Client: The target is PTS sugar transporter subunit IIA from Betaproteobacteria: MSLIKLFEEVEVLLDITISSKKRLFEEVGLCIEEKYGIPRSETFKALFAREKLGSTNIGHGIALPHGRLLKLKRFVGVFARLENPIQFESGDNKPVQMVFALLTPEVKQQNQHLAYLAHLAEVFSEKSTREQLLKASDKGAILQLLEQ

The starting minibinder is: DGSRKIPFYAFLLREIKIENGESELAERFIRDLERIIRRAERAEEDDGDDDDDDDRRRFMRIMKRKILDYVEKEDR

A model of the two together, with the target as the first chain:
Amino acid sequence: MSLIKLFEEVEVLLDITISSKKRLFEEVGLCIEEKYGIPRSETFKALFAREKLGSTNIGHGIALPHGRLLKLKRFVGVFARLENPIQFESGDNKPVQMVFALLTPEVKQQNQHLAYLAHLAEVFSEKSTREQLLKASDKGAILQLLEQ
Amino acid sequence: DGSRKIPFYAFLLREIKIENGESELAERFIRDLERIIRRAERAEEDDGDDDDDDDRRRFMRIMKRKILDYVEKEDR
Repeated sequence: MSLIKLFEEVEVLLDITISSKKRLFEEVGLCIEEKYGIPRSETFKALFAREKLGSTNIGHGIALPHGRLLKLKRFVGVFARLENPIQFESGDNKPVQMVFALLTPEVKQQNQHLAYLAHLAEVFSEKSTREQLLKASDKGAILQLLEQ
Repeated sequence: DGSRKIPFYAFLLREIKIENGESELAERFIRDLERIIRRAERAEEDDGDDDDDDDRRRFMRIMKRKILDYVEKEDR
């Protein structure tokens, strides 16, 4: 499976100030609306519907929120690095500081997004990669780290 | 809170269950992954903290490969 198409459709938000998970999903929705013309409420609902089934916090300050957005013609990602960490759920998981939101188009293979999520989880599982993502100063550096 | 050291595995397992929880093939796959995760969690309990990055990296690579193989089979 080629992941190159996802990394050509990734928006990058660096050092944004967000107060909560719901505000984060609204910000992702604004980004998607601006780029692809999809009403931001659709993106918000898709991300929140998945989050209701259980937090997408994957540990170490990372979350992978995701949802289906049937008006998209291809997979789209939004990487966000937050100025200050935010709480994704109650409990003992660390607050989230970096997010990769994955928006899935209508696809015939219902499991295709699992390949992208598995790749992202592997990338974020590496401590040196997380440290480099926190320091990266531009979109190109972010994408190179995510692609590896 | 003994499962906190490998949250990436738990996340991926949950995603598979959400998408495929009633398929016999998926249930067998899920059971295989759960067995691997439990073995990894027990191994981490016996050793120190600082060596888990190398073991975690190996487990994440194995998990990713198994998931990719599963996705490719579903494409047929």

Consultant: All structures and binding outcomes here are computer predictions, not measurements.

Client: The first trial is R4V, at a binder loop residue with no lasting target contact. Is its predicted tag better, worse or tie?

Consultant: Better, so it becomes the running best. Valine makes no lasting contact either, leaving the gain unexplained.

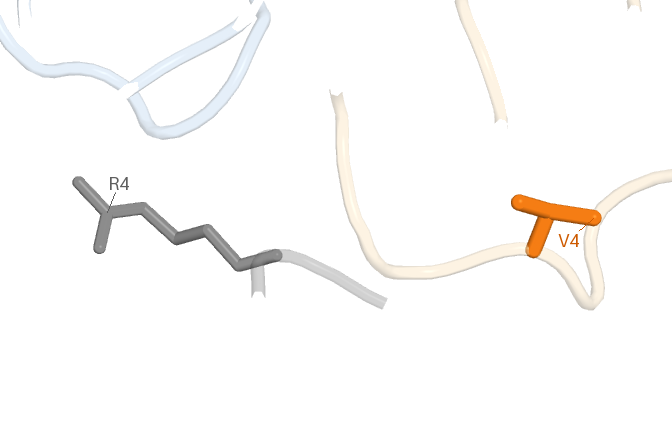
Binder mutation R4V, old side chain gray and new orange, with no target residue (otherwise blue) near enough to draw. The close-ups each come from a single predicted structure, whose polar contacts are dashed; the discussion ignores those that don't recur across predictions.

Client: In binder helix 3, R56 sits near the target's like-charged R130, while K64 contacts target A118, H119 and E122. With R56V/K64R, would predicted binding stay the same?

Consultant: No, it would decrease. R64 keeps lysine's hydrogen bond to H119 and salt bridge to E122. V56 only grazes target S125, which binder M60 stops touching. Neither mutation can be blamed individually.

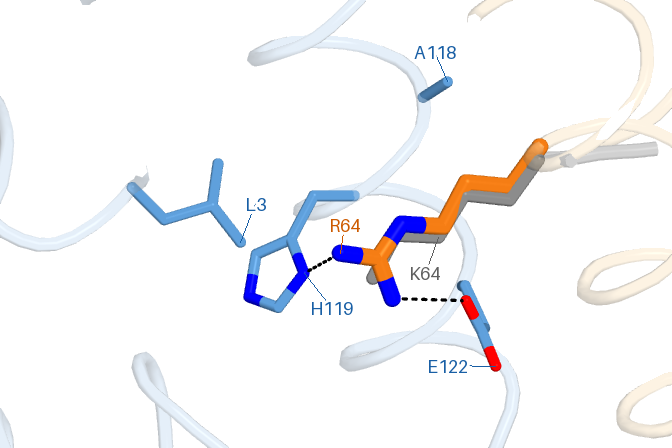
K64R with target A118, H119 and E122.

Client: P7, in binder helix 1, rests on target loop residues I58 and G59. Is modelled binding up, down or flat after P7A?

Consultant: Down. Alanine just brushes I58, and neighboring helix 1 contacts slip. Proline's rigid ring probably helps seat the helix.

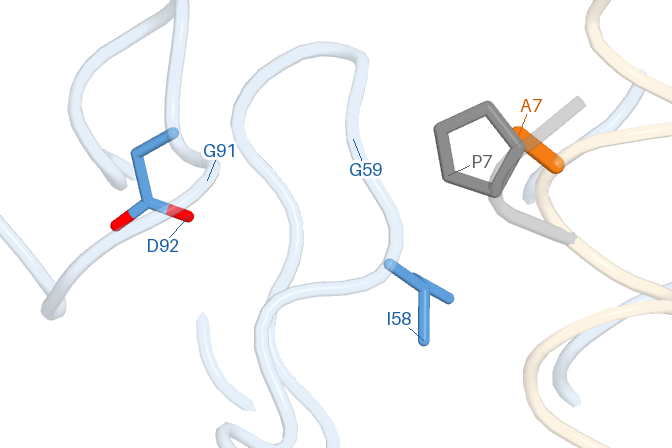
P7A with target I58, G59, G91 and D92.

Client: R57, in binder helix 3, forms a salt bridge with target E126. Is R57K predicted to hold on more tightly?

Consultant: Seemingly not; its grip stays similar, so it isn't kept. Lysine preserves the bridge, suggesting either positive side chain serves.

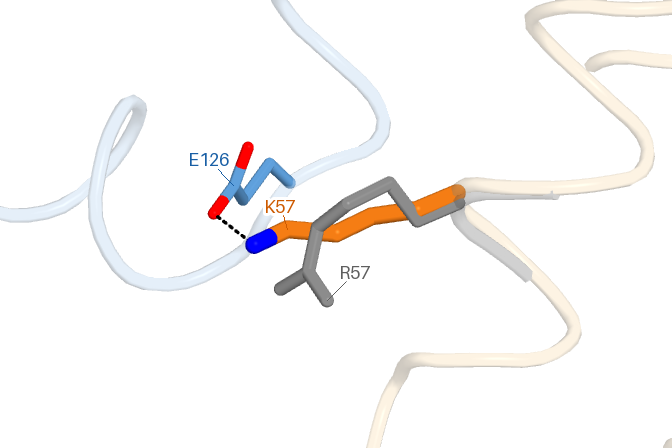
R57K with target E126.

Client: Binder F8 nestles among target I58, H60, F124 and S125, and R14 hydrogen-bonds to target S55's backbone. M60 covers target A121, E122 and S125, while R61 skims E122. Would F8A/R14Y/M60G/R61M bind better or worse than the running best?

Consultant: Worse, the prediction says. Y14 and M61 find contacts, but A8 and G60 hardly reach the target. Removing bulky hydrophobic groups likely leaves gaps, and glycine can destabilize a helix, though no mutation is isolated.

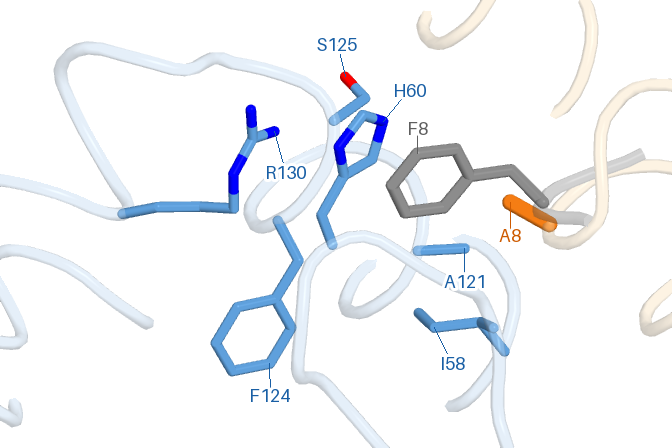
F8A with target I58, H60, F124 and S125.

Client: How does the prediction tag R61L alone, replacing that arginine at the edge of target E122?

Consultant: A tie, and it isn't kept. Leucine lies more fully against E122, apparently to no benefit.

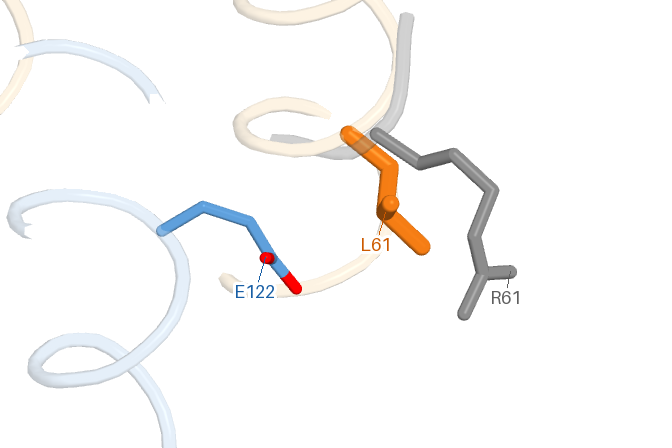
R61L with target E122.

Client: E74, in binder helix 3, grazes target N111. If E74Q were the only difference, would computed binding stay the same?

Consultant: Yes, so the running best stands. Glutamine only brushes target Q109 and N111, and the charge here seems unimportant.

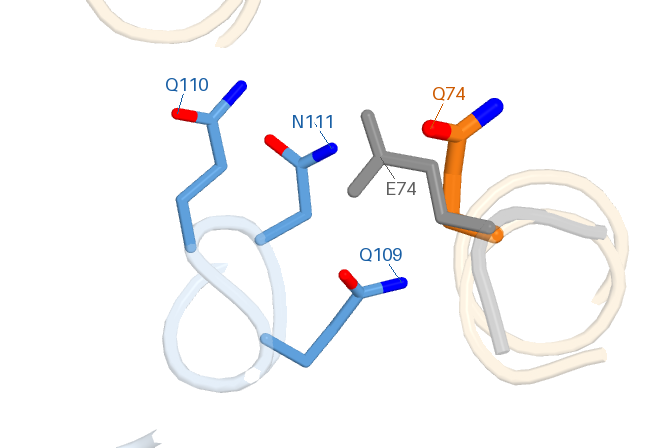
E74Q with target Q109, Q110 and N111.

Client: In binder helix 1, I16 lightly touches target L114. E19 forms a salt bridge with target R68 and contacts Q110 and H113. Up, down or flat after I16H/E19R?

Consultant: Far down in the prediction, with no reliable pose from which to read contacts. Placing arginine opposite R68 plausibly turns attraction into repulsion, although the histidine could contribute.

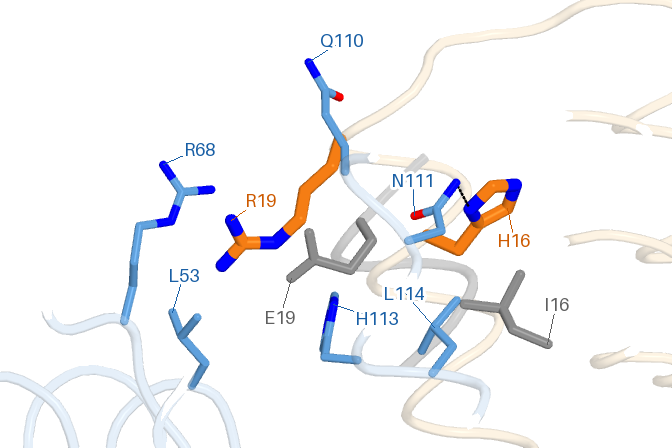
I16H/E19R with target R68, Q110, H113 and L114.

Client: Binder loop residue D1 has no persistent contact, and F8 occupies the target's I58, H60, F124 and S125 patch. Does D1S/F8M hold on more tightly?

Consultant: Seemingly yes, and this predicted gain is carried forward. S1 stays free, M8 touches the same patch, and binder R56 gains a hydrogen bond to target H60. Flexible methionine may fit more comfortably, but either mutation could be responsible.

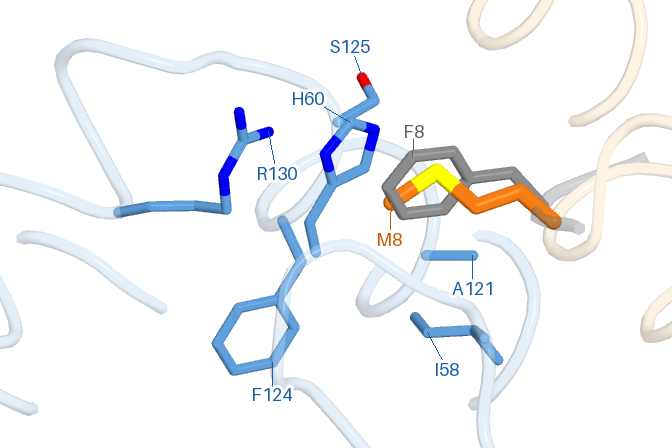
F8M with target I58, H60, F124 and S125.

Client: Binder I16 still skims target L114, and R57 pairs with target E126. Is I16V/R57K expected to bind better or worse than the running best?

Consultant: Neither; about the same, so both are left out. The light touch and the salt bridge survive these conservative swaps.

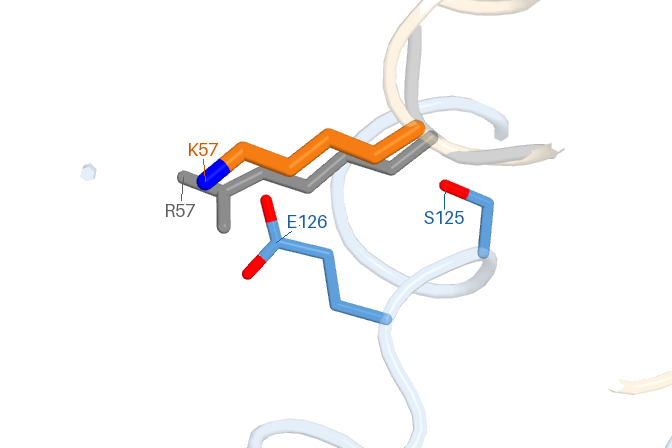
R57K with target S125 and E126.

Client: D46, in binder helix 2, has no stable contact. Binder R57, R61 and E74 meet target E126, E122 and, faintly, N111, respectively. Which predicted tag fits D46R/R57K/R61K/E74I?

Consultant: Better, making it the running best. R46 remains unengaged, K57 keeps the bridge, K61 eases off E122, and I74 settles against N111. Binder E19 and V71 also reach target L114. Closer packing there may help, but the credit can't be assigned.

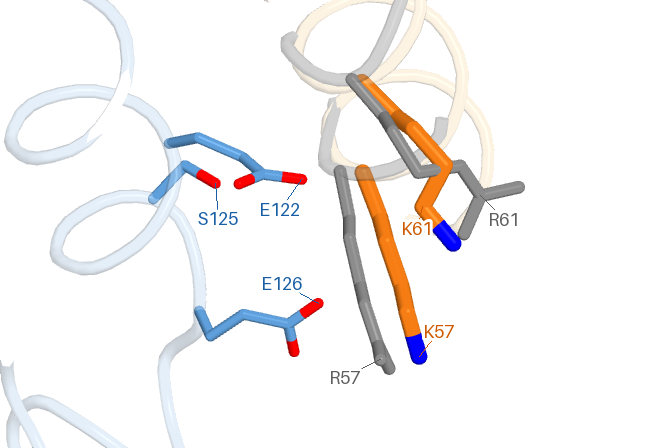
R57K/R61K with target E122, S125 and E126.

Client: Binder loop residue K5 has no regular partner, and I16 now leans on target L114. Would K5I/I16V leave predicted binding unchanged?

Consultant: No, it would decrease sharply. I5 gains no partner, V16 retreats from L114, and binder R56 and D75 lose hydrogen bonds. I16V was tolerated earlier, so either K5I is costly or position 16 matters more in this design.

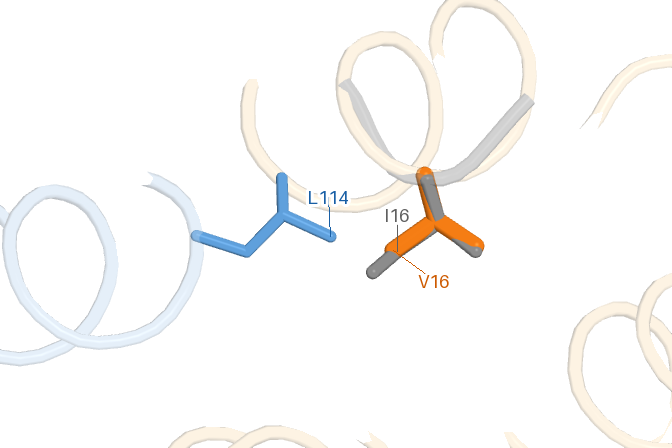
I16V with target L114.

Client: Binder P7 now touches target I58, G59 and G91. Up, down or flat for predicted binding after P7I?

Consultant: Down. Isoleucine reaches target D92 but leaves G59, and hydrogen bonds disappear elsewhere. Since alanine also fared worse, proline's shape and backbone constraint probably matter more than bulk.

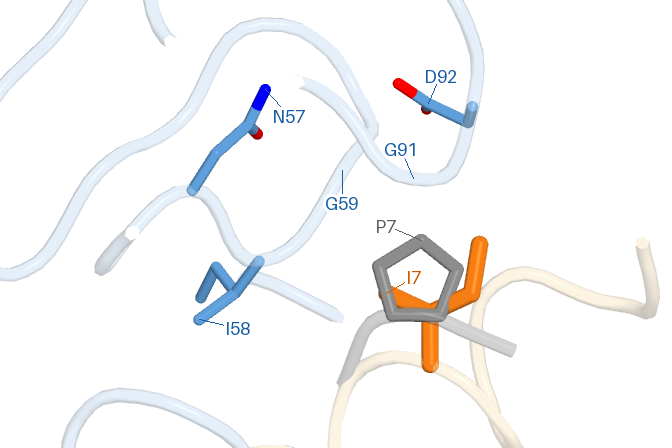
P7I with target I58, G59, G91 and D92.

Client: In binder helix 1, F11 spans target T56, I58, L64, H66 and L117, while L12 meets target A118 and A121. Is F11V/L12F modelled to grip more tightly?

Consultant: Seemingly not; its grip loosens. V11 retains only T56 and I58. F12 picks up L117, but binder M8 leaves target F124 and S125. Valine probably underfills this largely hydrophobic site, though F12 may also displace the helix.

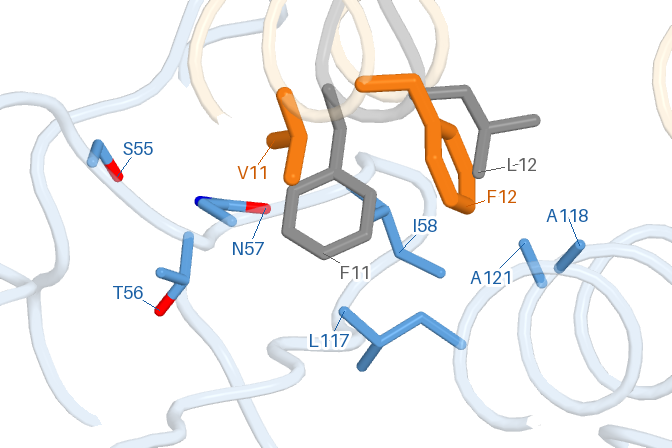
F11V/L12F with target T56, I58, L117, A118 and A121.

Client: L68, in binder helix 3, sits against target A115. Would L68A bind better or worse than the running best?

Consultant: Neither; it is predicted to be about the same and isn't adopted. Alanine scarcely touches A115, so that contact appears dispensable.

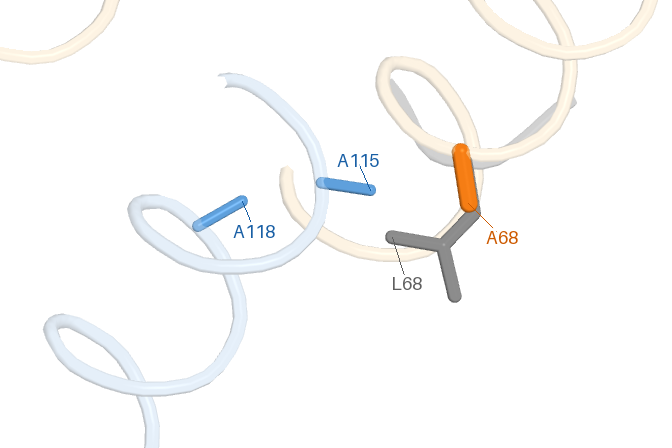
L68A with target A115 and A118.

Client: Binder R14 touches target G54, near like-charged R50. E15 bridges to R50, hydrogen-bonds to target H66 and contacts L117. R56 bonds to target H60, and L68 meets target A115. What is the predicted tag for R14E/E15D/R56N/L68Q?

Consultant: Worse, although E14 removes the like-charge pairing. D15 keeps its polar bonds but trades L117 for L114, N56 loses H60, and Q68 disengages. The shorter aspartate may pull helix 1 out of place, but the causes are entangled.

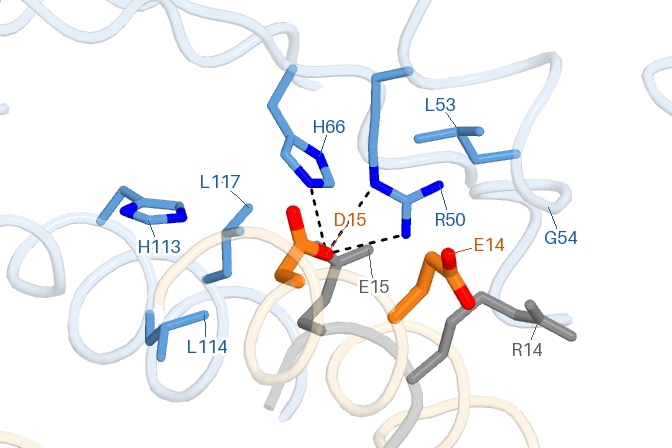
R14E/E15D with target R50, L53, H66, L114 and L117.

Client: Binder I18, in helix 1, lies against target R50 and L53, while M63, in helix 3, has no lasting target contact. Would computed binding stay the same with I18R/M63A?

Consultant: No, it would decrease. R18 keeps L53 but brings positive charge near R50, probably causing repulsion. A63 stays off the target, though it could weaken the binder's own packing.

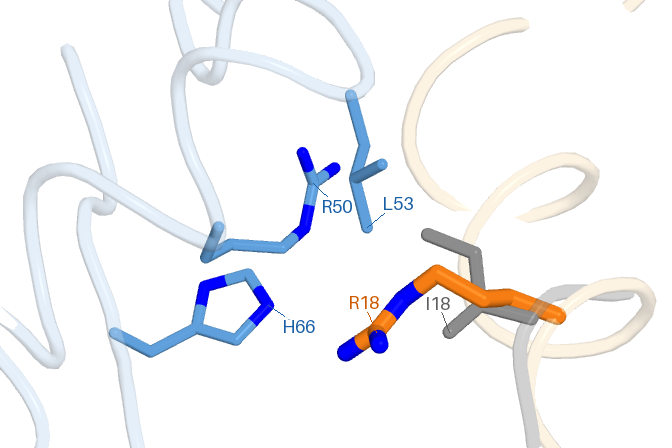
I18R with target R50, L53 and H66.

Client: Which design is best overall?

Consultant: The one carrying D1S/R4V/F8M/D46R/R57K/R61K/E74I, predicted to bind far better than the start, with a confidently modelled interface: SGSVKIPMYAFLLREIKIENGESELAERFIRDLERIIRRAERAEERDGDDDDDDDRKRFMKIMKRKILDYVEKIDR

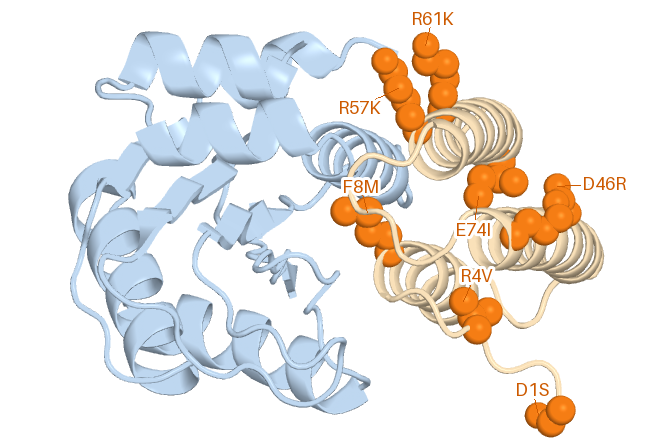
The final complex, target pale blue and binder pale orange, with side chains that differ from the start as orange spheres.

Client: What does this target want from a binder?

Consultant: The predictions favor a hydrophobic face on binder helix 1: proline at 7 against the target's I58 loop, methionine at 8 by F124, a large ring at 11 reaching L64 and L117, and isoleucines at 16 and 18 against L114 and L53. Alongside, they favor binder glutamates at 15 and 19 facing target R50 and R68.

On binder helix 3, the favored design has M60 over target A121, R56 bonding to target H60, and positive side chains at 57 and 64 for target E126 and E122. Binder positions 61 and 68 look tolerant.

The predictions argue against replacing binder P7. More tentatively, since these mutations came in groups, they disfavor small side chains at binder positions 8, 11 and 60, isoleucine at 5, and added positive charge at 18 or 19, facing the target's arginines.